A nanobody against a bacterial phosphopantetheinyl transferase domain

The target was a 4'-phosphopantetheinyl transferase domain-containing protein from the Patescibacteria group, and the binder was a nanobody. All structures and binding outcomes described here were predicted by computer, and none was measured.

Target sequence: MLGIDLVYLPEFEKKLKTFSLERIFLPHELSQNKSKESLVGIFAAKEAFFKAIGKKEDWLSVWIEKNKYGKPEIKTLLFDNKKIEVSISHAGEYVIAIVMIND

Starting nanobody: QVQLVESGGGSVQAGGSLRLSCAASGYTYKIDAMAWFRQAPGKGDERVAVIFIKFGSTNYADSVKGRFTISQDNAKNTVYLQMNSLKPEDTALYYCASLYTDSSPRLILNWGQGTQVTVSS

Here is the predicted structure of the unmutated complex.
């Protein structure tokens, strides 16, 4: 399963005026990620994840952590028997995320 | 570490109701979410319902939406699954999970051992 998402930072910021951050991000994610750039990367990764599984967004059931090398890792409360890979890249005001999910 | 104990499983005829309970013990950490999963023979795990504690928001698997209700009792650190209009396909081992933030802080996903639900036609 494969998902990709491209997010324009000013559009993300506009969305934040209509949604509370706590509807998208766990309290832990908000405590560990203070910049808009970090949050838009997490948001793009969550969107790519739900595109990969082909399901309606369940934002708080998915979160992103970083390993010792700063590499992002997706964790989820949706299942526990699949391999999830993610990559996030930033360029200017754009962020792209790719998620691959295998059995 | 938090320990989770499920109860309320058993056998019931189709169309019946059961209420499952999941009690958290040995615990002082803030719980972010509680969820119910089920595993039926020959199928993978399915998350049936979840409640996110801070806002009380809930989500359900499509297969149970309108029939099952997740709720919480904050005073008892207990989460319930009310299961109505039960069908034979609801037969499974039902187990709960908690997502909590430890003192480090880290997000920890913890699992119970489960309670069997059997729905006969």
């Amino acid at each position: 399963m494969l998902g990709i998402d491209l997010v324009y930072l000013p559009e993300f910021e506009k969305k934040l005026k209509t949604f509370s951050l706590e509807r998208i991000f766990l309290p832990h994610e908000l405590s560990q990620n203070k910049s808009k750039e970090s949050l838009v990367g997490i948001f793009a990764a969550k969107e790519a994840f739900f595109k990969a599984i082909g399901k309606k967004e369940d934002w708080l059931s998915v979160w992103i952590e970083k390993n010792k090398y700063g590499k992002p890792e997706i964790k989820t409360l949706l299942f526990d028997n699949k391999k999830i890979e993610v990559s996030i890249s930033h360029a200017g005001e754009y962020v792209i995320a790719i998620v691959m999910i295998n059995d | 570490q938090v320990q989770l104990v499920e109860s309320g499983g058993g056998s019931v005829q189709a169309g019946g109701s059961l209420r499952l309970s999941c009690a958290a013990s040995g615990y002082t950490y803030k719980i972010d979410a509680m969820a119910w999963f089920r595993q039926a023979p020959g199928k993978g795990d399915e998350r049936v319902a979840v409640i996110f504690i801070k806002f009380g928001s809930t989500n359900y698997a499509d297969s149970v939406k309108g029939r099952f209700t997740i709720s919480q009792d904050n005073a008892k650190n207990t989460v319930y699954l009310q299961m109505n209009s039960l069908k034979p396909e609801d037969t499974a081992l039902y187990y709960c999970a908690s997502l909590y933030t430890d003192s480090s802080p880290r997000l920890i996903l913890n699992w119970g051992q489960g309670t069997q639900v059997t729905v006969s036609s």

The site combined the target's hydrophobic Leu26, Pro27, Leu60, Trp63, Leu77 and Leu78 with His28 and the acidic Glu22, Asp58, Glu65 and Asp80. Numbering runs sequentially along each chain, without an antibody scheme. Each candidate was made from, and compared with, the best design so far, called the incumbent. Edited residues always belong to the binder, and the residues they touched to the target.

The first candidate combined F52A, K54R, T101Y and L107P. In CDR2, Phe52 had rested on Leu60 and Ser61, and Lys54 had grazed Glu22; in CDR3, Thr101 had grazed His28, and Leu107 had lain against His28 and Trp63. The set was computed to be strongly unfavorable, with no reliable pose. Losing the ring at 52 may have left a cavity.

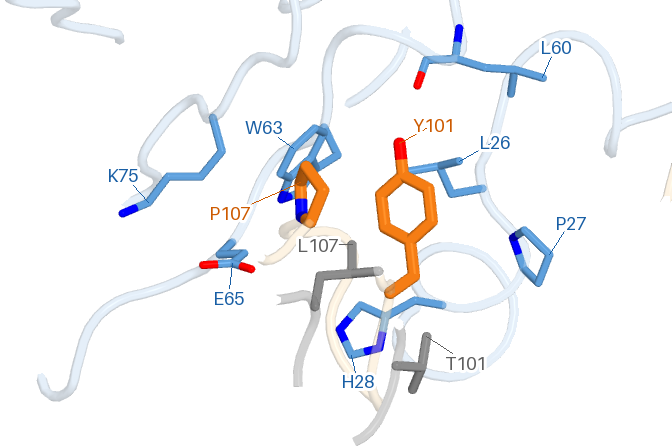
L107P and T101Y laid onto the earlier pose near target His28 and Trp63, with old side chains gray, new ones orange and target residues blue. These views use one predicted model apiece and draw its polar contacts as dashes; the description keeps to bonds found in a majority of the models.

F55R and P105L replaced a phenylalanine lying against Glu22 and a proline against His28. The pair was predicted to be very harmful. No dependable placement emerged, so contacts could not explain why.

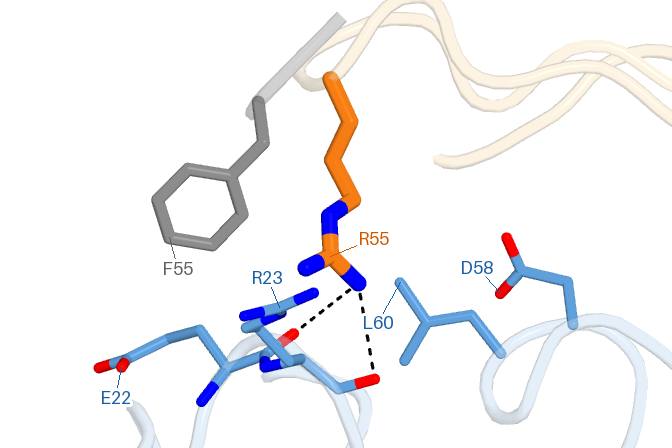
F55R with target Glu22 and Arg23.

Next came L99I and R106K, where Leu99 had contacted Leu26 and Trp63, and Arg106 had brushed His28. These were computed to be highly unfavorable and left the pose uncertain. Isoleucine branches nearer the backbone than leucine and may have fitted poorly.

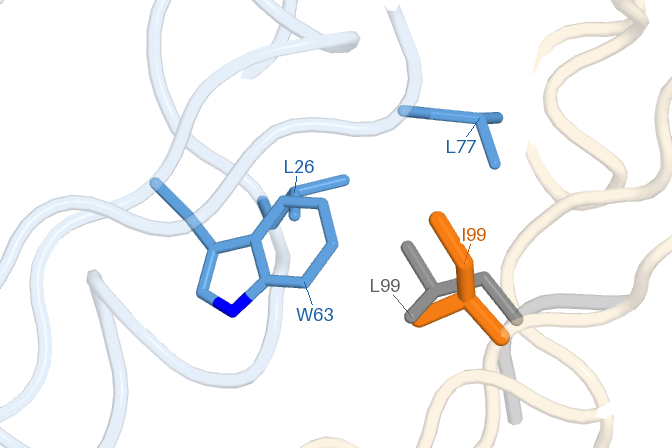
L99I with target Leu26, Trp63 and Leu77.

R106Y and L107I altered neighbors that had skimmed His28 and leaned on His28 and Trp63, respectively. They were predicted to be severely harmful. Without a credible complex, the cause remained open.

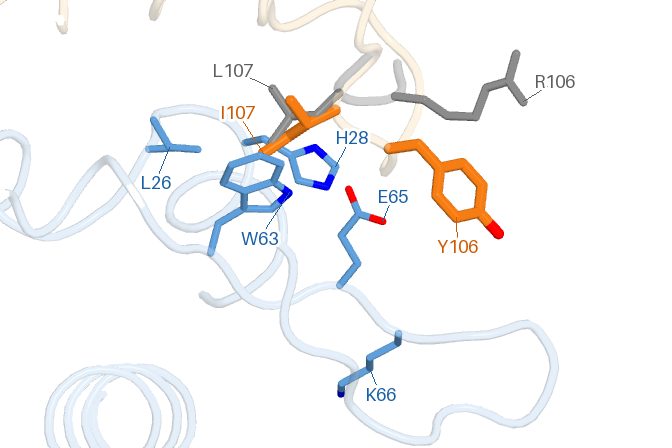
L107I and R106Y with target His28, Trp63 and Glu65.

The next candidate joined D32Y in CDR1 with F52Y, F55R and S57Y. Asp32 and Ser57 had only grazed Pro27 and Leu60, respectively, while Phe52 had covered Leu60 and Ser61, and Phe55 had met Glu22. The combination was computed to be favorable and became the incumbent. Tyr32 settled on Pro27 and His28, and Tyr57 on Arg23 and Leu60. Tyr52 lay against Asp58, Leu60 and Leu77, hydrogen bonding to Asp58 and the Ser61 backbone, while Arg55 bonded to the backbones of Glu22 and Phe25. Tyrosine probably suited this mixed surface by offering both a ring and a hydroxyl, though no edit could be credited alone.

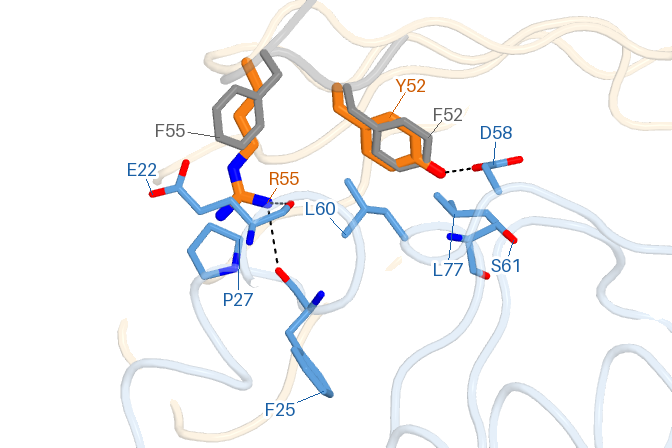
F52Y and F55R with target Glu22, Phe25, Asp58, Leu60 and Ser61.

T101Y and L107P were then tried as a pair. In the incumbent, Thr101 had no lasting contact, while Leu107 touched His28 and Trp63 and made a backbone hydrogen bond to Glu65. The pair was predicted to be helpful and was carried forward. Tyr101 covered Pro27 and His28 and hydrogen bonded to His28, as the binder's Tyr32 shifted toward Leu26. Pro107 kept the contacts with His28 and Trp63 without the backbone bond, and may have stiffened the loop. The first candidate's setback therefore probably came from its other edits or its different background.

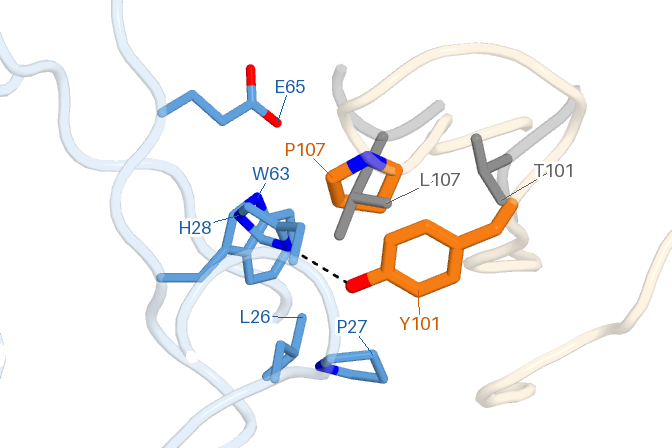
L107P and T101Y with target Pro27, His28, Trp63 and Glu65.

A97M and Y101F changed an alanine with no steady partner and the tyrosine bonded to His28. The result was computed to be strongly unfavorable. Met97 reached Leu77 and Phe101 touched Leu26, Pro27 and His28, but the hydrogen bond vanished and the binder's Ala35 lost Leu77. The missing hydroxyl, crowding by methionine, or both may have outweighed the added packing.

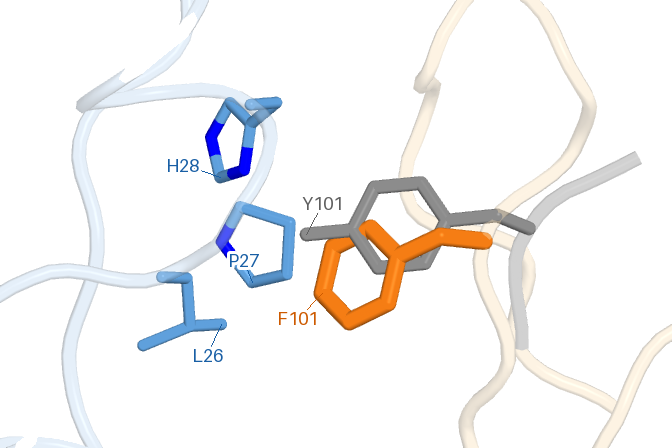
Y101F with target Leu26, Pro27 and His28.

Y32K and Y101S replaced the rings lying on Leu26 and Pro27, and on Pro27 and His28. This was predicted to be very harmful, and no clear pose formed. Neither lysine nor serine offers a flat face to cover that patch, a plausible cause.

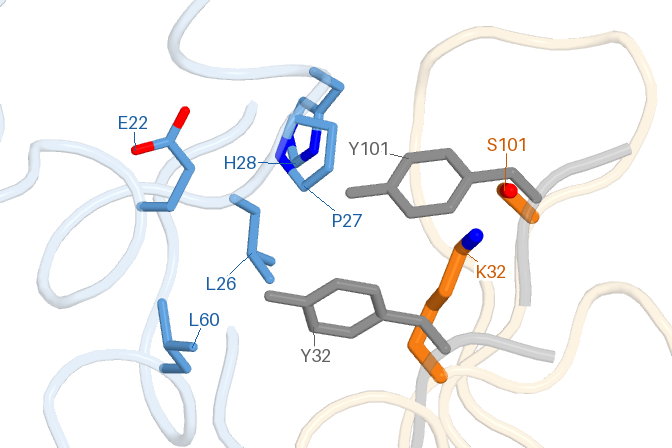
Y32K and Y101S with target Leu26, Pro27 and His28.

Y52R, Y101V, P105F and L109F followed. The tyrosines had bonded to Asp58 and Ser61, and to His28; the Pro105 backbone had bonded to Gln32, and Leu109 had brushed Thr76 and Leu77. The set was computed to be highly unfavorable, with no trustworthy placement. Arginine can pair with aspartate, but may not have replaced a ring against Leu60.

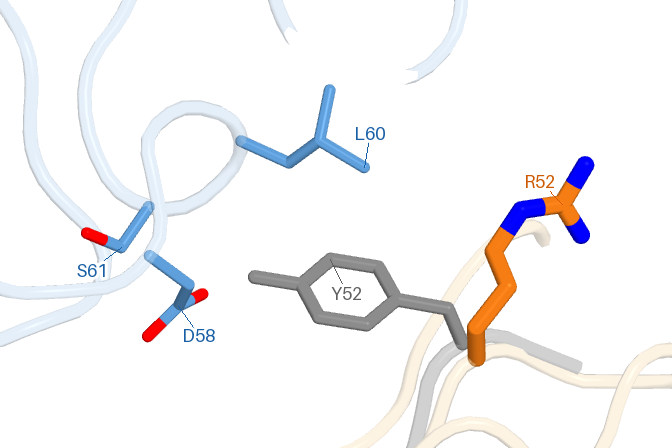
Y52R laid onto the earlier pose, with target Asp58, Leu60 and Ser61.

Another candidate carried V50N, R55Y, Y101A and R106N. Val50 had skimmed Asp58 and Leu77, Arg55 had formed a salt bridge with Glu22, Tyr101 had held Pro27 and His28, and Arg106 had rested on Glu65. These edits were predicted to be severely harmful. Asn50 met Leu77 and Asn106 kept Glu65, but Tyr55 hardly reached Glu22 and Ala101 had no stable contact. Losing the charge pair and the ring together was the likely cost.

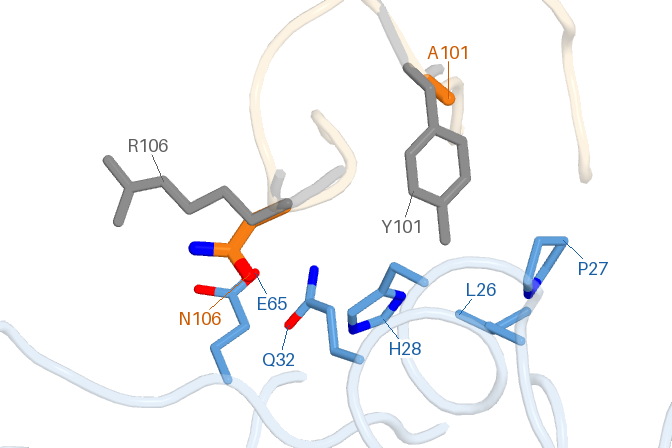
R106N and Y101A with target Pro27, His28 and Glu65.

Y52F, Y101F, P107V and L109S changed the tyrosines bonded to Asp58, Ser61 and His28, the proline against His28 and Trp63, and the leucine skirting Leu77. The outcome was computed to be strongly unfavorable, the pose unresolved. Both rings remained, pointing to the lost hydroxyls or the other CDR3 changes.

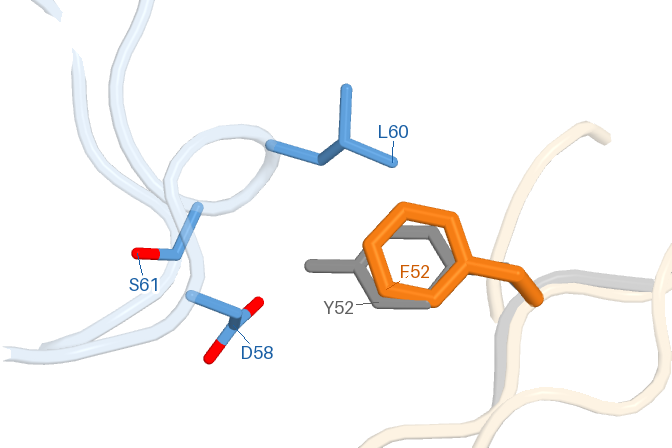
Y52F laid onto the earlier pose, with target Asp58, Leu60 and Ser61.

L99F and Y101F altered the residues lying on Trp63 and on Pro27 and His28. They were predicted to be very harmful and gave no reliable complex. Added bulk beside Trp63 may have compounded the loss of a hydroxyl.

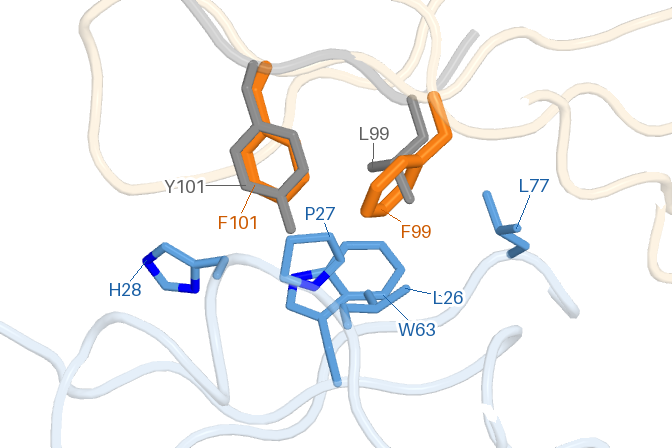
Y101F and L99F with target Pro27, His28 and Trp63.

Y32E, Y52W, L99I and L109F came together. The old residues had touched, in order, Leu26 and Pro27; Asp58, Leu60 and Ser61; Trp63; and, faintly, Thr76 and Leu77. The set was computed to be highly unfavorable, with no settled pose. Glutamate was probably a poor match for a nonpolar patch, and tryptophan may have been too large.

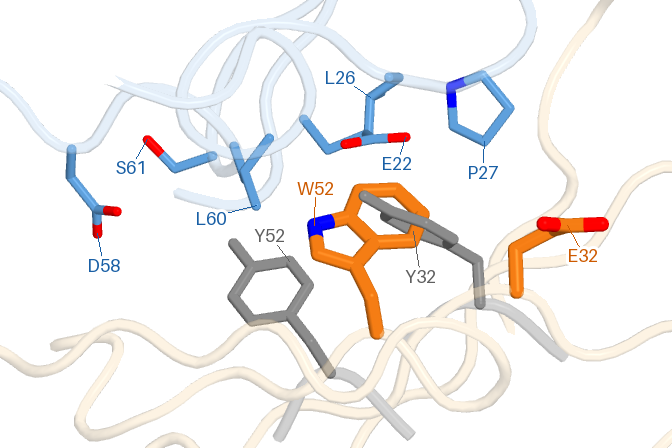
Y52W and Y32E with target Leu26, Pro27, Asp58 and Leu60.

Y32L and Y52M exchanged the tyrosines on Leu26 and Pro27, and on Asp58, Leu60 and Ser61, for nonaromatic hydrophobes. This was predicted to be severely harmful. No convincing placement remained, suggesting that hydrophobicity alone could not replace both tyrosines.

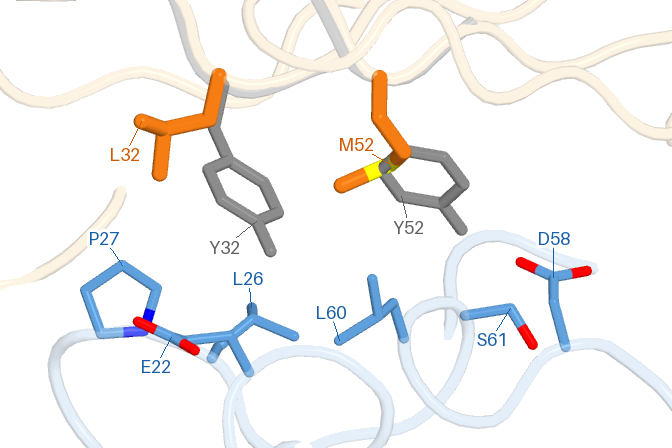
Y52M and Y32L laid onto the earlier pose, with target Leu26, Pro27, Asp58 and Leu60.

A35W and Y101M replaced an alanine against Leu77 and the tyrosine bonded to His28. The pair was computed to be strongly unfavorable and left the pose in doubt. Tryptophan may have lacked room where a methyl group already reached the target.

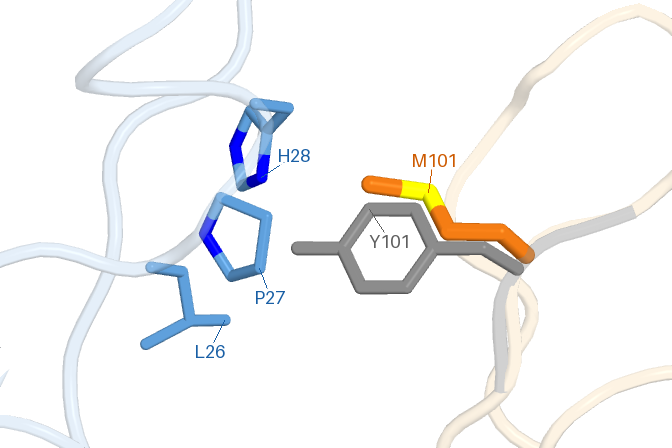
Y101M laid onto the earlier pose, with target Leu26, Pro27 and His28.

With N59I and L99F, the residues changed were an asparagine hydrogen bonded to Asp58 and the leucine on Trp63. The edits were predicted to be very harmful, yielding no dependable pose. Isoleucine offers a carboxylate no polar partner, and phenylalanine may again have crowded Trp63.

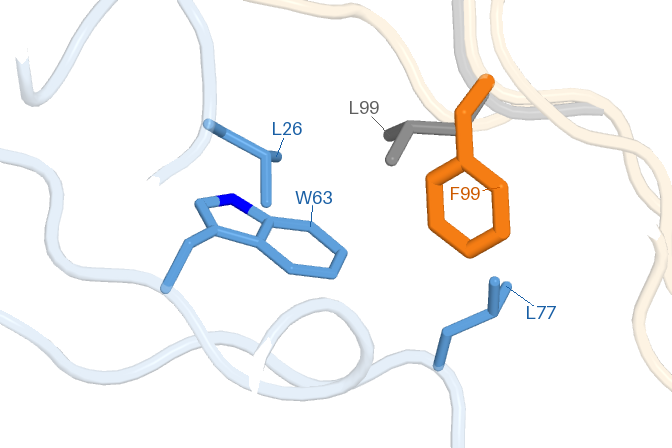
L99F laid onto the earlier pose, with target Leu26, Trp63 and Leu77.

Y52E and Y101W replaced the tyrosines bonded to Asp58 and Ser61, and to His28. They were computed to be highly unfavorable, and the complex was uncertain. Glutamate would be expected to repel Asp58, so the larger ring could not be judged separately.

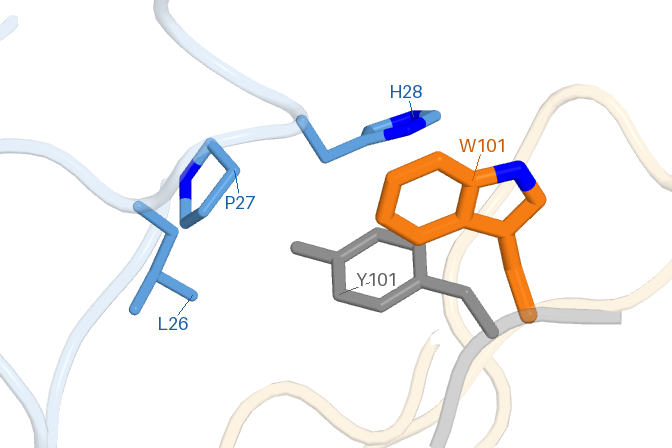
Y101W with target Leu26, Pro27 and His28.

N59R and P105E changed the asparagine bonded to Asp58 and the proline whose backbone bonded to Gln32. The pair was predicted to be helpful and became the incumbent. Arg59 lay against Asp58 without a salt bridge, Glu105 only brushed His28, Ser31 and Gln32, and the binder's Arg55 now rested on the like-charged target Arg23. Positive charge near Asp58 may have helped, but the contacts did not clearly explain the gain.

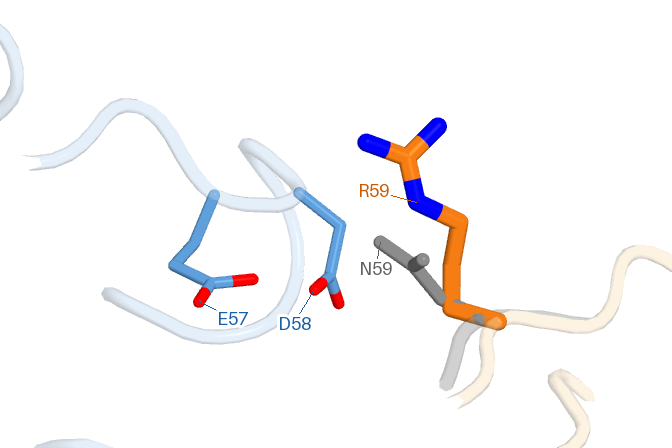
N59R with target Glu57 and Asp58.

K30S, R55T, Y101H and E105G were tried on that design. Lys30 had no steady contact, Arg55 had leaned on Arg23, Tyr101 had held Pro27 and His28, and Glu105 had made only glancing contacts. The set was computed to be strongly unfavorable. Ser30 and Thr55 had no lasting partners, Gly105 skimmed His28, and His101 kept Pro27 but lost His28. The shorter side chains at 55 and 101 probably fell short of their partners.

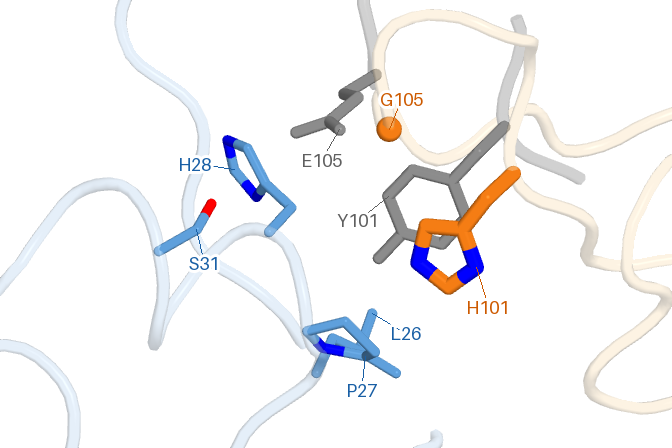
Y101H and E105G with target Pro27, His28 and Ser31.

The best design overall carried D32Y, F52Y, F55R, S57Y, N59R, T101Y, P105E and L107P. It was predicted to bind far better than the start, with a confidently modelled interface.

Final nanobody: QVQLVESGGGSVQAGGSLRLSCAASGYTYKIYAMAWFRQAPGKGDERVAVIYIKRGYTRYADSVKGRFTISQDNAKNTVYLQMNSLKPEDTALYYCASLYYDSSERPILNWGQGTQVTVSS

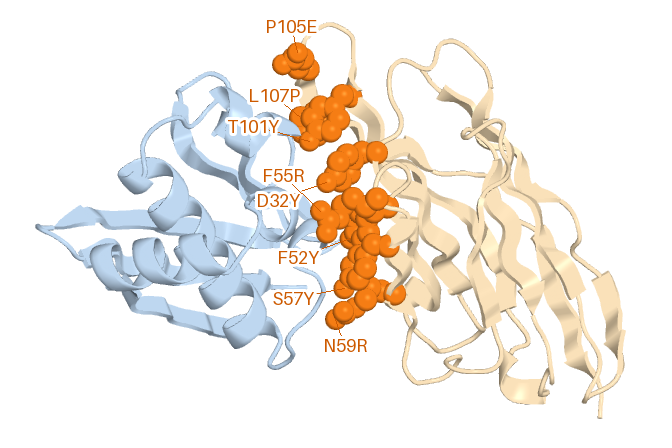
The final complex, with the target pale blue, the binder pale orange and side chains that differ from the start as orange spheres.

On this target, the predictions favored tyrosines at binder positions 32, 52 and 101: the first over target Leu26 and Pro27, the second against Leu60 and bonded to Asp58 and the Ser61 backbone, and the third over Pro27 and bonded to His28. They favored leucine at 99 against target Trp63, proline at 107 beside His28, and positive charge near Asp58, supplied by the binder's Arg47 salt bridge and Arg59. The binder's Arg55 reached the target's Glu22 and Arg23 region, while its small Ala35 and aromatic Phe37 covered target Leu77. The predictions argued against replacing those three tyrosines, even with other aromatics, against extra bulk at 35, 97 or 99, and against acidic side chains at 32 or 52. Because every candidate combined edits, these preferences remained inferences about individual positions.